A helical minibinder against a domain of the TNT 1-94 Pol polyprotein

A histidine near the end of a helix stood out at this site, among exposed leucines, lysines and a few acidic side chains. The site belonged to the retrovirus-related Pol polyprotein from transposon TNT 1-94, from Pentapetalae, of which the sequence here may be a single domain. All structures and all gains or losses in binding below were computed, and none was measured.

Target sequence: MSSYKFDIDKFNGSNDFTLWKLKMKAVLVHQGCAAALEAADKLRITMTDDEKKAMLEKAHSLILLSLTDEVLREVSEETTAAGMWKMLEDKFP

Starting binder, 78 residues: HELSEEEEEEERRRRSILAALILRKEGFAELRGEVDRARREQRGKWSRELMRGFEEFIDASSAEIERKIAELEAALAQ

Predicted complex (target, then binder):
């Protein structure tokens, strides 16, 4: 049952950050990569190094694609999903 | 009852998939709590349609995960 389309407006720095975060978390959970937002030592599932890398890269890409170019430029130095997430939270209270 | 090398590998694959599904199930349970808290804290700011969409997404995703878990558990019990 593909009963739901969950639209995420890109975060532009002015729209509701709390709502955007909740929608983004929902996507990450659905895609199986919400753990990428946590510290690496919290990855409890037995994954190979390749599986961990793929999960982390997927999460980073999903977050990146949900930001406008202007916001992305502000956080683009972060190469990890956790880093981008923290930088967004620091910049947008 | 003897298991071939191929049957043992398939069982390991199924257990790995099962573990990943359980993790996703737990993720949706946590997300449901976050949505419930956010609804209470932002009351009136977000539409009922938006909040219903969250609930429907979580419910549908959780039901699909539970179905897949049940299928894998049945296969592993063979």
């Amino acid at each position: 049952m593909s009963s739901y389309k969950f639209d995420i407006d890109k975060f532009n720095g002015s729209n509701d950050f709390t709502l955007w975060k909740l929608k983004m978390k929902a996507v990450l959970v659905h895609q199986g990569c919400a753990a990428a937002l946590e510290a690496a030592d919290k990855l409890r599932i037995t994954m190979t190094d390749d599986e961990k890398k793929a999960m982390l890269e997927k999460a980073h890409s999903l977050i990146l694609l949900s930001l406008t170019d202007e916001v992305l430029r502000e956080v683009s130095e972060e190469t990890t999903a956790a880093g981008m997430w923290k930088m967004l939270e620091d910049k947008f209270p | 009852h003897e298991l071939s090398e191929e049957e043992e590998e398939e069982e390991r694959r199924r257990r790995s998939i099962l573990a990943a599904l359980i993790l996703r199930k737990e993720g949706f349970a946590e997300l449901r709590g976050e949505v419930d808290r956010a609804r209470r804290e932002q009351r009136g700011k977000w539409s009922r349609e938006l909040m219903r969409g969250f609930e429907e997404f979580i419910d549908a995703s959780s039901a699909e995960i539970e179905r897949k878990i049940a299928e894998l558990e049945a296969a592993l019990a063979q």

The binder met the target with two helices and the loop between them. From the first helix, Arg24 and Phe28 reached the region of the target's His30, Leu31 lay on its Ala26, and Glu34 paired with its Lys25. Lys45 and Trp46 in the loop engaged target Asp16. The second helix laid Leu50, Phe54 and Phe57 along the target's surface from Leu19 to His30.

The first candidate carried F54N, and predicted affinity decreased. In the binder's second helix, Phe54 had rested against the target's Phe6, Leu19, Leu22 and Lys23. Asparagine kept only Lys23, and the binder's Phe57 also lost touch with target Tyr4. A small polar amide was probably a poor cover for this largely hydrophobic patch.

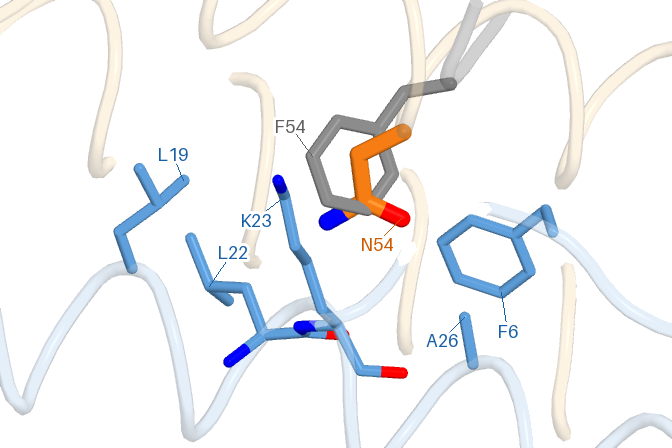
F54N beside target Phe6, Leu19, Leu22, Lys23 and Ala26, with the old side chain in gray, the new one in orange and the target's residues in blue. Throughout, dashed lines are the polar contacts of just the one model drawn; the text counts only contacts that most of the models share.

With W46Y, in the binder's loop, predicted binding was stronger. Tryptophan had made a hydrogen bond to target Asp16 and packed against Asp16, Thr18, Leu19 and Leu22. Tyrosine kept the bond and the packing on Asp16 and Leu19 but gave up the rest. Its hydroxyl may suit the carboxylate better, although the contacts alone did not explain the gain. This became the best design so far.

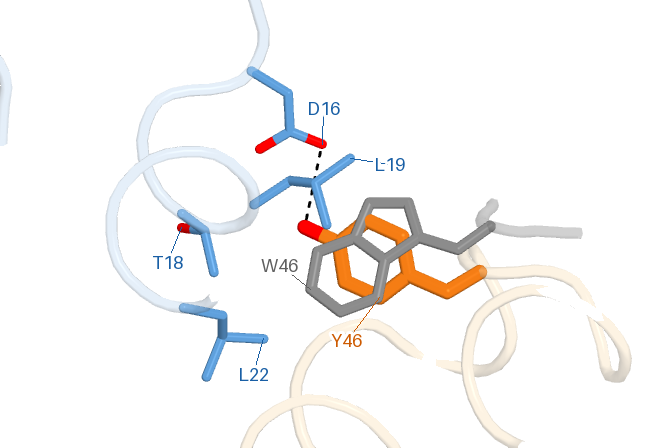
W46Y with target Asp16, Thr18, Leu19 and Leu22.

Q42W, late in the first helix, was disfavored by the calculation. Glutamine had only grazed the target's Thr18, whereas tryptophan packed against it. The added contact brought no benefit, perhaps because a small polar threonine could bury little of so large a ring.

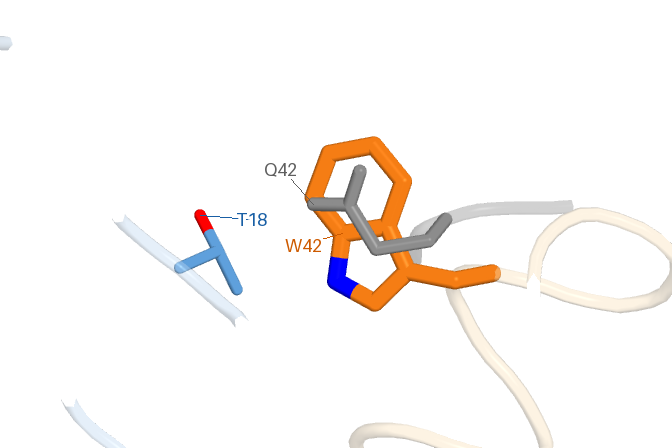
Q42W next to target Thr18.

The next candidate combined R24H+E34R+Q42R, and predicted affinity fell sharply. The binder could no longer be placed reliably on the target, so its new contacts were unknown. Previously Arg24 had bonded to the backbone of target His30 and lain against Gly32, and Glu34 had formed a salt bridge with target Lys25. An arginine facing that lysine could have been repulsive, but the three changes could not be separated.

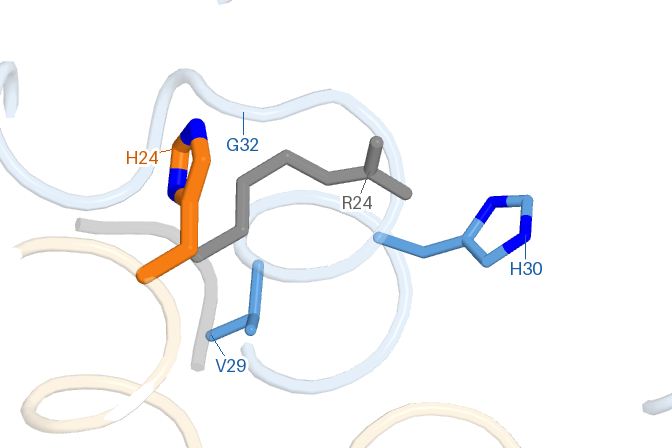
R24H near target Val29, His30 and Gly32, with the candidate laid onto the earlier design's pose.

Under Q42K+G53A+F54L the modelled interface deteriorated. The binder's Lys42 found no stable partner, and Ala53 brushed target Lys5 where glycine had brushed Phe6. Leu54 held on to target Phe6 but lost Leu19, Leu22 and Lys23. New packing of binder Glu34 on target Lys25 and binder Leu50 on target Lys23 did not compensate. The reduced coverage at position 54 was a plausible cause, though it was not isolated.

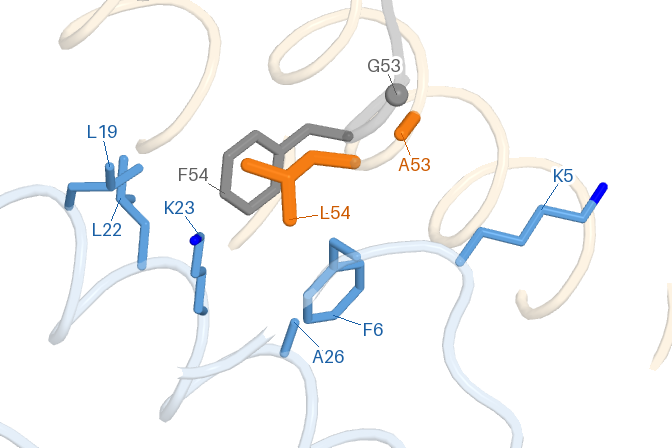
F54L and G53A with target Lys5, Phe6, Leu19, Leu22, Lys23 and Ala26.

Predicted binding was weaker with F28G. From the first helix, the phenylalanine had covered the target's Val29 and His30, while glycine made only glancing contact with Val29. A hydrogen bond appeared between binder Ser16 and target Glu51 without offsetting this. Removing the ring probably cost buried surface, and glycine also tends to destabilize helices.

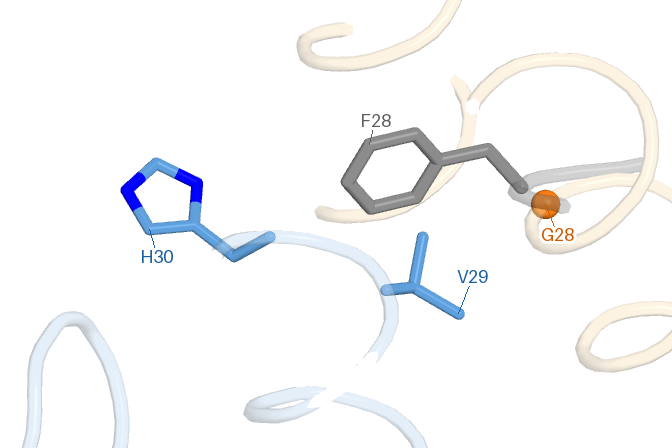
F28G opposite target Val29 and His30.

F57V, in the second helix, lowered predicted affinity. Phe57 had spanned target Phe6, Ala26 and His30. Valine packed on Lys5 and Phe6 instead, apparently too short to bridge from the target's N-terminal segment to its helix.

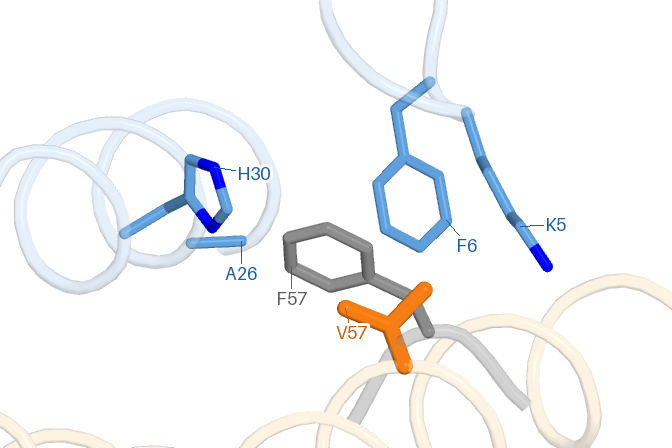
F57V among target Lys5, Phe6, Ala26 and His30.

L50V left predicted binding about the same. Leucine, early in the second helix, had packed on target Leu19, and valine only skimmed it. That contact seemed to contribute little, possibly because the binder's Tyr46 and Phe54 covered the same leucine. The best design so far kept Leu50.

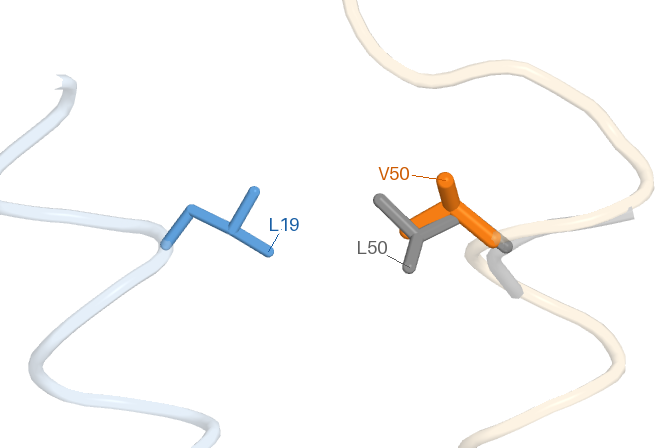
L50V beside target Leu19.

The calculation favored S16R+A19S+R24Q, all in the first helix. Neither Ser16 nor Ala19 had held a steady contact with the target. Now Arg16 formed a salt bridge with target Glu51, and Ser19 lightly touched target Thr46. Where Arg24 had bonded to the backbone of target His30 and packed on Gly32, Gln24 bonded to the backbones of both Val29 and His30 and packed on Val29. An amide is well suited to the exposed backbone at a helix end, and the long arginine suited a distant carboxylate. Either could have helped, and no single change could be credited. All three joined Tyr46 in the best design so far.

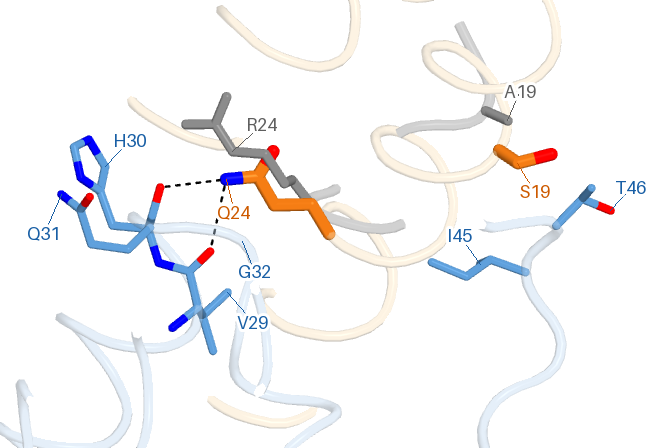
R24Q and A19S with target Val29, His30, Gln31, Gly32, Ile45 and Thr46.

R16Y+Y46I+F54M brought a large decrease in predicted affinity. The binder's Tyr16 packed on target Met47 and Glu51 but could not form the salt bridge. Ile46 retained only target Leu19, losing the hydrogen bond to Asp16, and the neighboring Lys45 lost its salt bridge to that aspartate too. Met54 kept target Phe6, Leu22 and Lys23 but not Leu19. Releasing both acidic target residues probably contributed, alongside the altered packing.

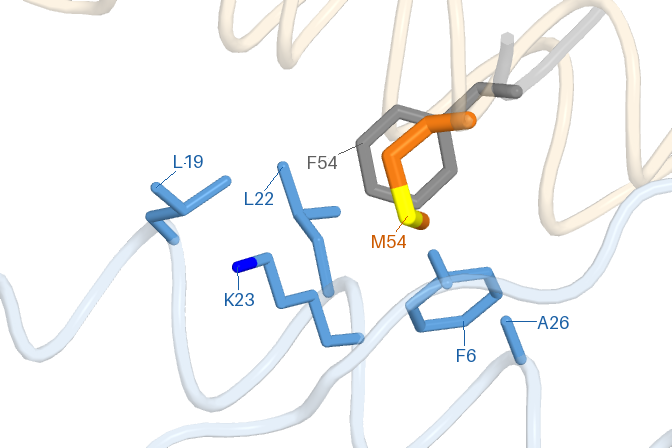
F54M with target Phe6, Leu19, Leu22, Lys23 and Ala26.

For E34D+F54L+F57Y, predicted binding was much weaker. The binder's Asp34 preserved the salt bridge to target Lys25, while Leu54 lost target Leu19. Tyr57 kept the phenylalanine's contacts, added target Tyr4 and Lys5, and made a hydrogen bond to His30. These contacts did not account for so large a drop. The missing ring at position 54 or an awkwardly placed hydroxyl at 57 may have been involved.

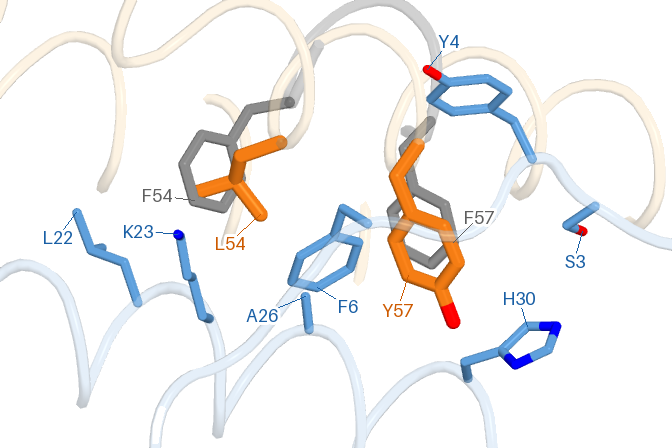
F57Y and F54L with target Ser3, Tyr4, Phe6, Leu22, Lys23, Ala26 and His30.

The modelled interface deteriorated markedly with Q42L+Y46W+S61V. The binder's Leu42 grazed target Thr18 as glutamine had, and Trp46 recovered its original, wider footprint. In the second helix, Val61 packed on target Tyr4 and His30, where serine had only brushed His30. Elsewhere, binder Arg16 lost target Glu51, binder Phe54 traded target Leu19 for Ala26, and binder Phe57 lost Ala26. The added bulk may have shifted the binder's seating. The result agreed with the earlier preference for tyrosine at 46 without testing it alone.

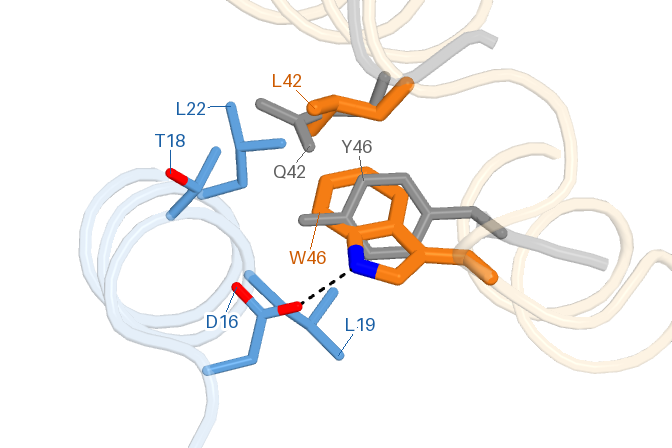
Y46W and Q42L near target Asp16, Thr18, Leu19 and Leu22.

I65V made no appreciable difference to predicted affinity. At this position farther along the second helix, neither side chain had a lasting contact with the target, so removing a methyl group presumably mattered little. Ile65 was retained.

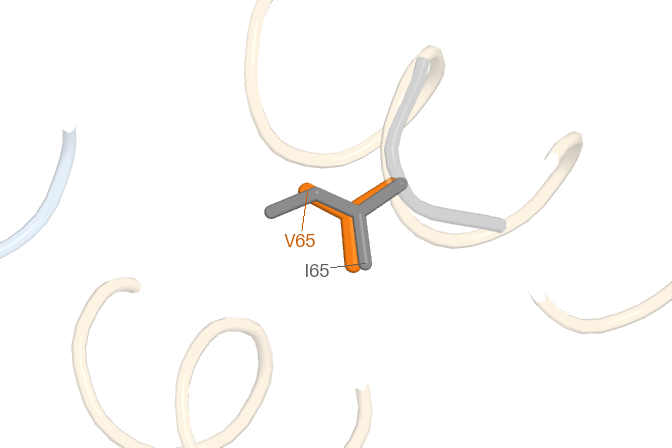
I65V, with no target residue close enough to be drawn.

F54L+E56D+S61V was strongly disfavored by the calculation. Leu54 again missed target Leu19 while keeping Phe6, Leu22 and Lys23. Position 56 stayed clear of the target, and Val61 packed on its His30. Binder Val35 gained contact with target Leu22, while binder Gln24 stopped packing on target Val29. Besides the lost aromatic ring, aspartate and valine are relatively poor helix formers and might have loosened the second helix.

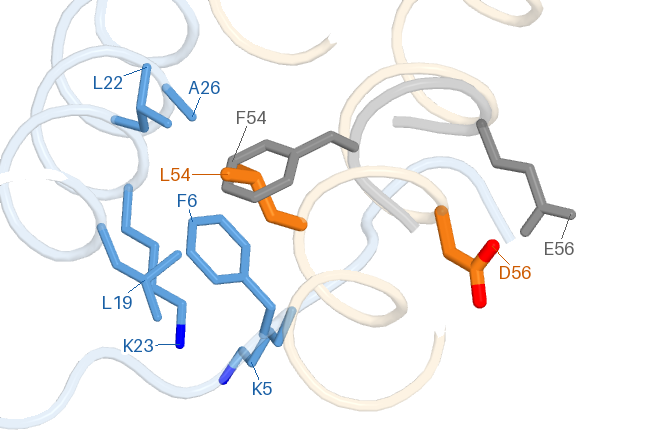
F54L and E56D with target Lys5, Phe6, Leu19, Leu22, Lys23 and Ala26.

Predicted affinity decreased steeply with L31V+F54I+E56R. In the first helix, Val31 kept leucine's contacts with target Lys25 and Ala26, and Glu34 gained packing on Lys25. The binder's Arg56, like the glutamate before it, had no regular target partner. Ile54 retained target Phe6 and Lys23 but lost both Leu19 and Leu22. This was the clearest structural loss, and it suggested, without proving, that a branched side chain could not cover what the flat ring had.

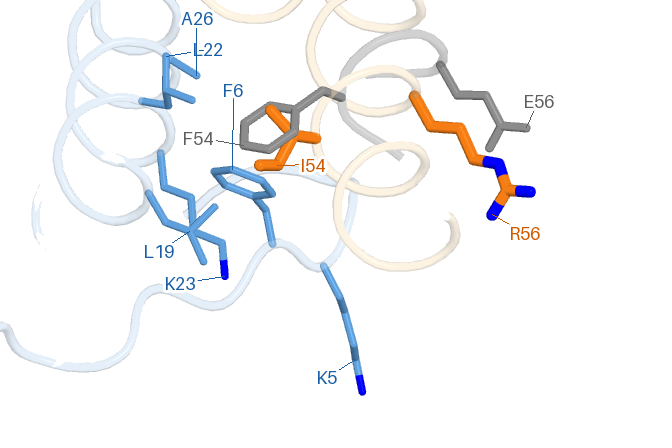
F54I and E56R with target Lys5, Phe6, Leu19, Leu22, Lys23 and Ala26.

With E30D+F57H+S61D, predicted binding weakened. The binder's Asp30 remained near the like-charged target Glu38, as Glu30 had been. Asp61 gained a hydrogen bond and packing with target Tyr4 and a salt bridge with Lys5. However, His57 lay on target Lys5 and Phe6 and gave up Ala26 and His30, much as valine had, and binder Phe28 also lost target His30. The new polar contacts apparently could not make up for the lost packing around that histidine.

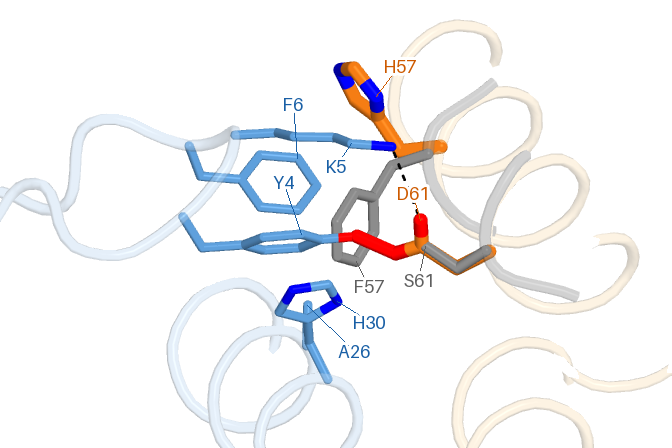
F57H and S61D with target Tyr4, Lys5, Phe6, Ala26 and His30.

Tested alone, E34D left predicted affinity essentially unchanged. The shorter acid still paired with target Lys25, and the binder's Glu30 formed a salt bridge with that lysine as well. Either acid therefore seemed adequate, which suggested that the large loss with E34D+F54L+F57Y arose mainly from the other two changes. Glu34 stayed in the best design so far.

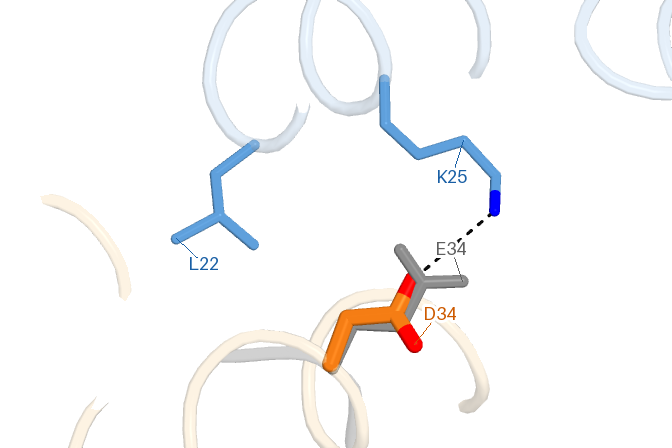
E34D beside target Leu22 and Lys25.

R16Q+F28V+E56M was disfavored by the calculation. The binder's Gln16 lost the salt bridge to target Glu51 and merely brushed Thr46 and Thr48. Val28 kept target Val29 but not His30, and Met56 came into faint contact with target Lys5. Binder Gln24, though unchanged, lost its backbone hydrogen bonds and its packing on target Val29. New contacts from binder Leu23, Glu34 and Phe57, to target Lys42, Lys25 and Val29 respectively, did not compensate. The first helix's hold had probably loosened at several points together.

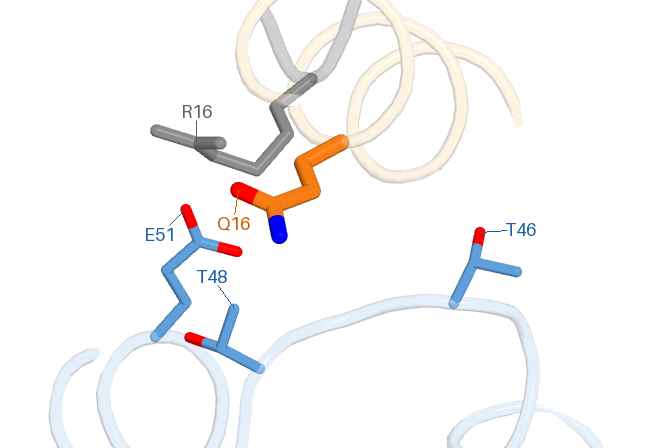
R16Q near target Thr46, Thr48 and Glu51.

The best design overall carried W46Y and S16R+A19S+R24Q. Its predicted binding was much stronger than that of the starting binder, and its interface was modelled with confidence.

Final binder: HELSEEEEEEERRRRRILSALILQKEGFAELRGEVDRARREQRGKYSRELMRGFEEFIDASSAEIERKIAELEAALAQ

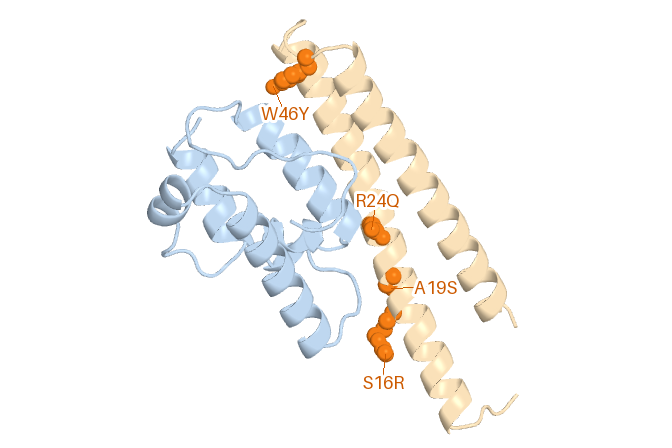
The whole final complex, with the target in pale blue, the binder in pale orange and the side chains that differ from the start as orange spheres.

Taken together, the predictions favored three binder phenylalanines: Phe54 over the target's Phe6, Leu19, Leu22 and Lys23, Phe57 across its Phe6, Ala26 and His30, and Phe28 on its Val29 and His30. Each had a single replacement that lowered predicted affinity, and every combination that replaced one was also disfavored. In the binder's loop, the calculation preferred tyrosine to tryptophan at position 46, bonded to target Asp16 alongside Lys45.

Around that core, the favored design placed Arg16 against target Glu51 and Gln24 against the backbone of target Val29 and His30, although these were only introduced together, with Ser19. An acid of either length served at binder position 34, opposite target Lys25, and valine was tolerated at 50 and 65. The binder's Glu30 remained near target Glu38, a possible repulsion that no candidate removed. The predictions argued against smaller or more polar substitutes for the phenylalanines, against tryptophan at 42, and, less certainly, against a positive charge at 34. Extra contacts with the target's Tyr4, Lys5 or Thr18 never came with stronger predicted binding.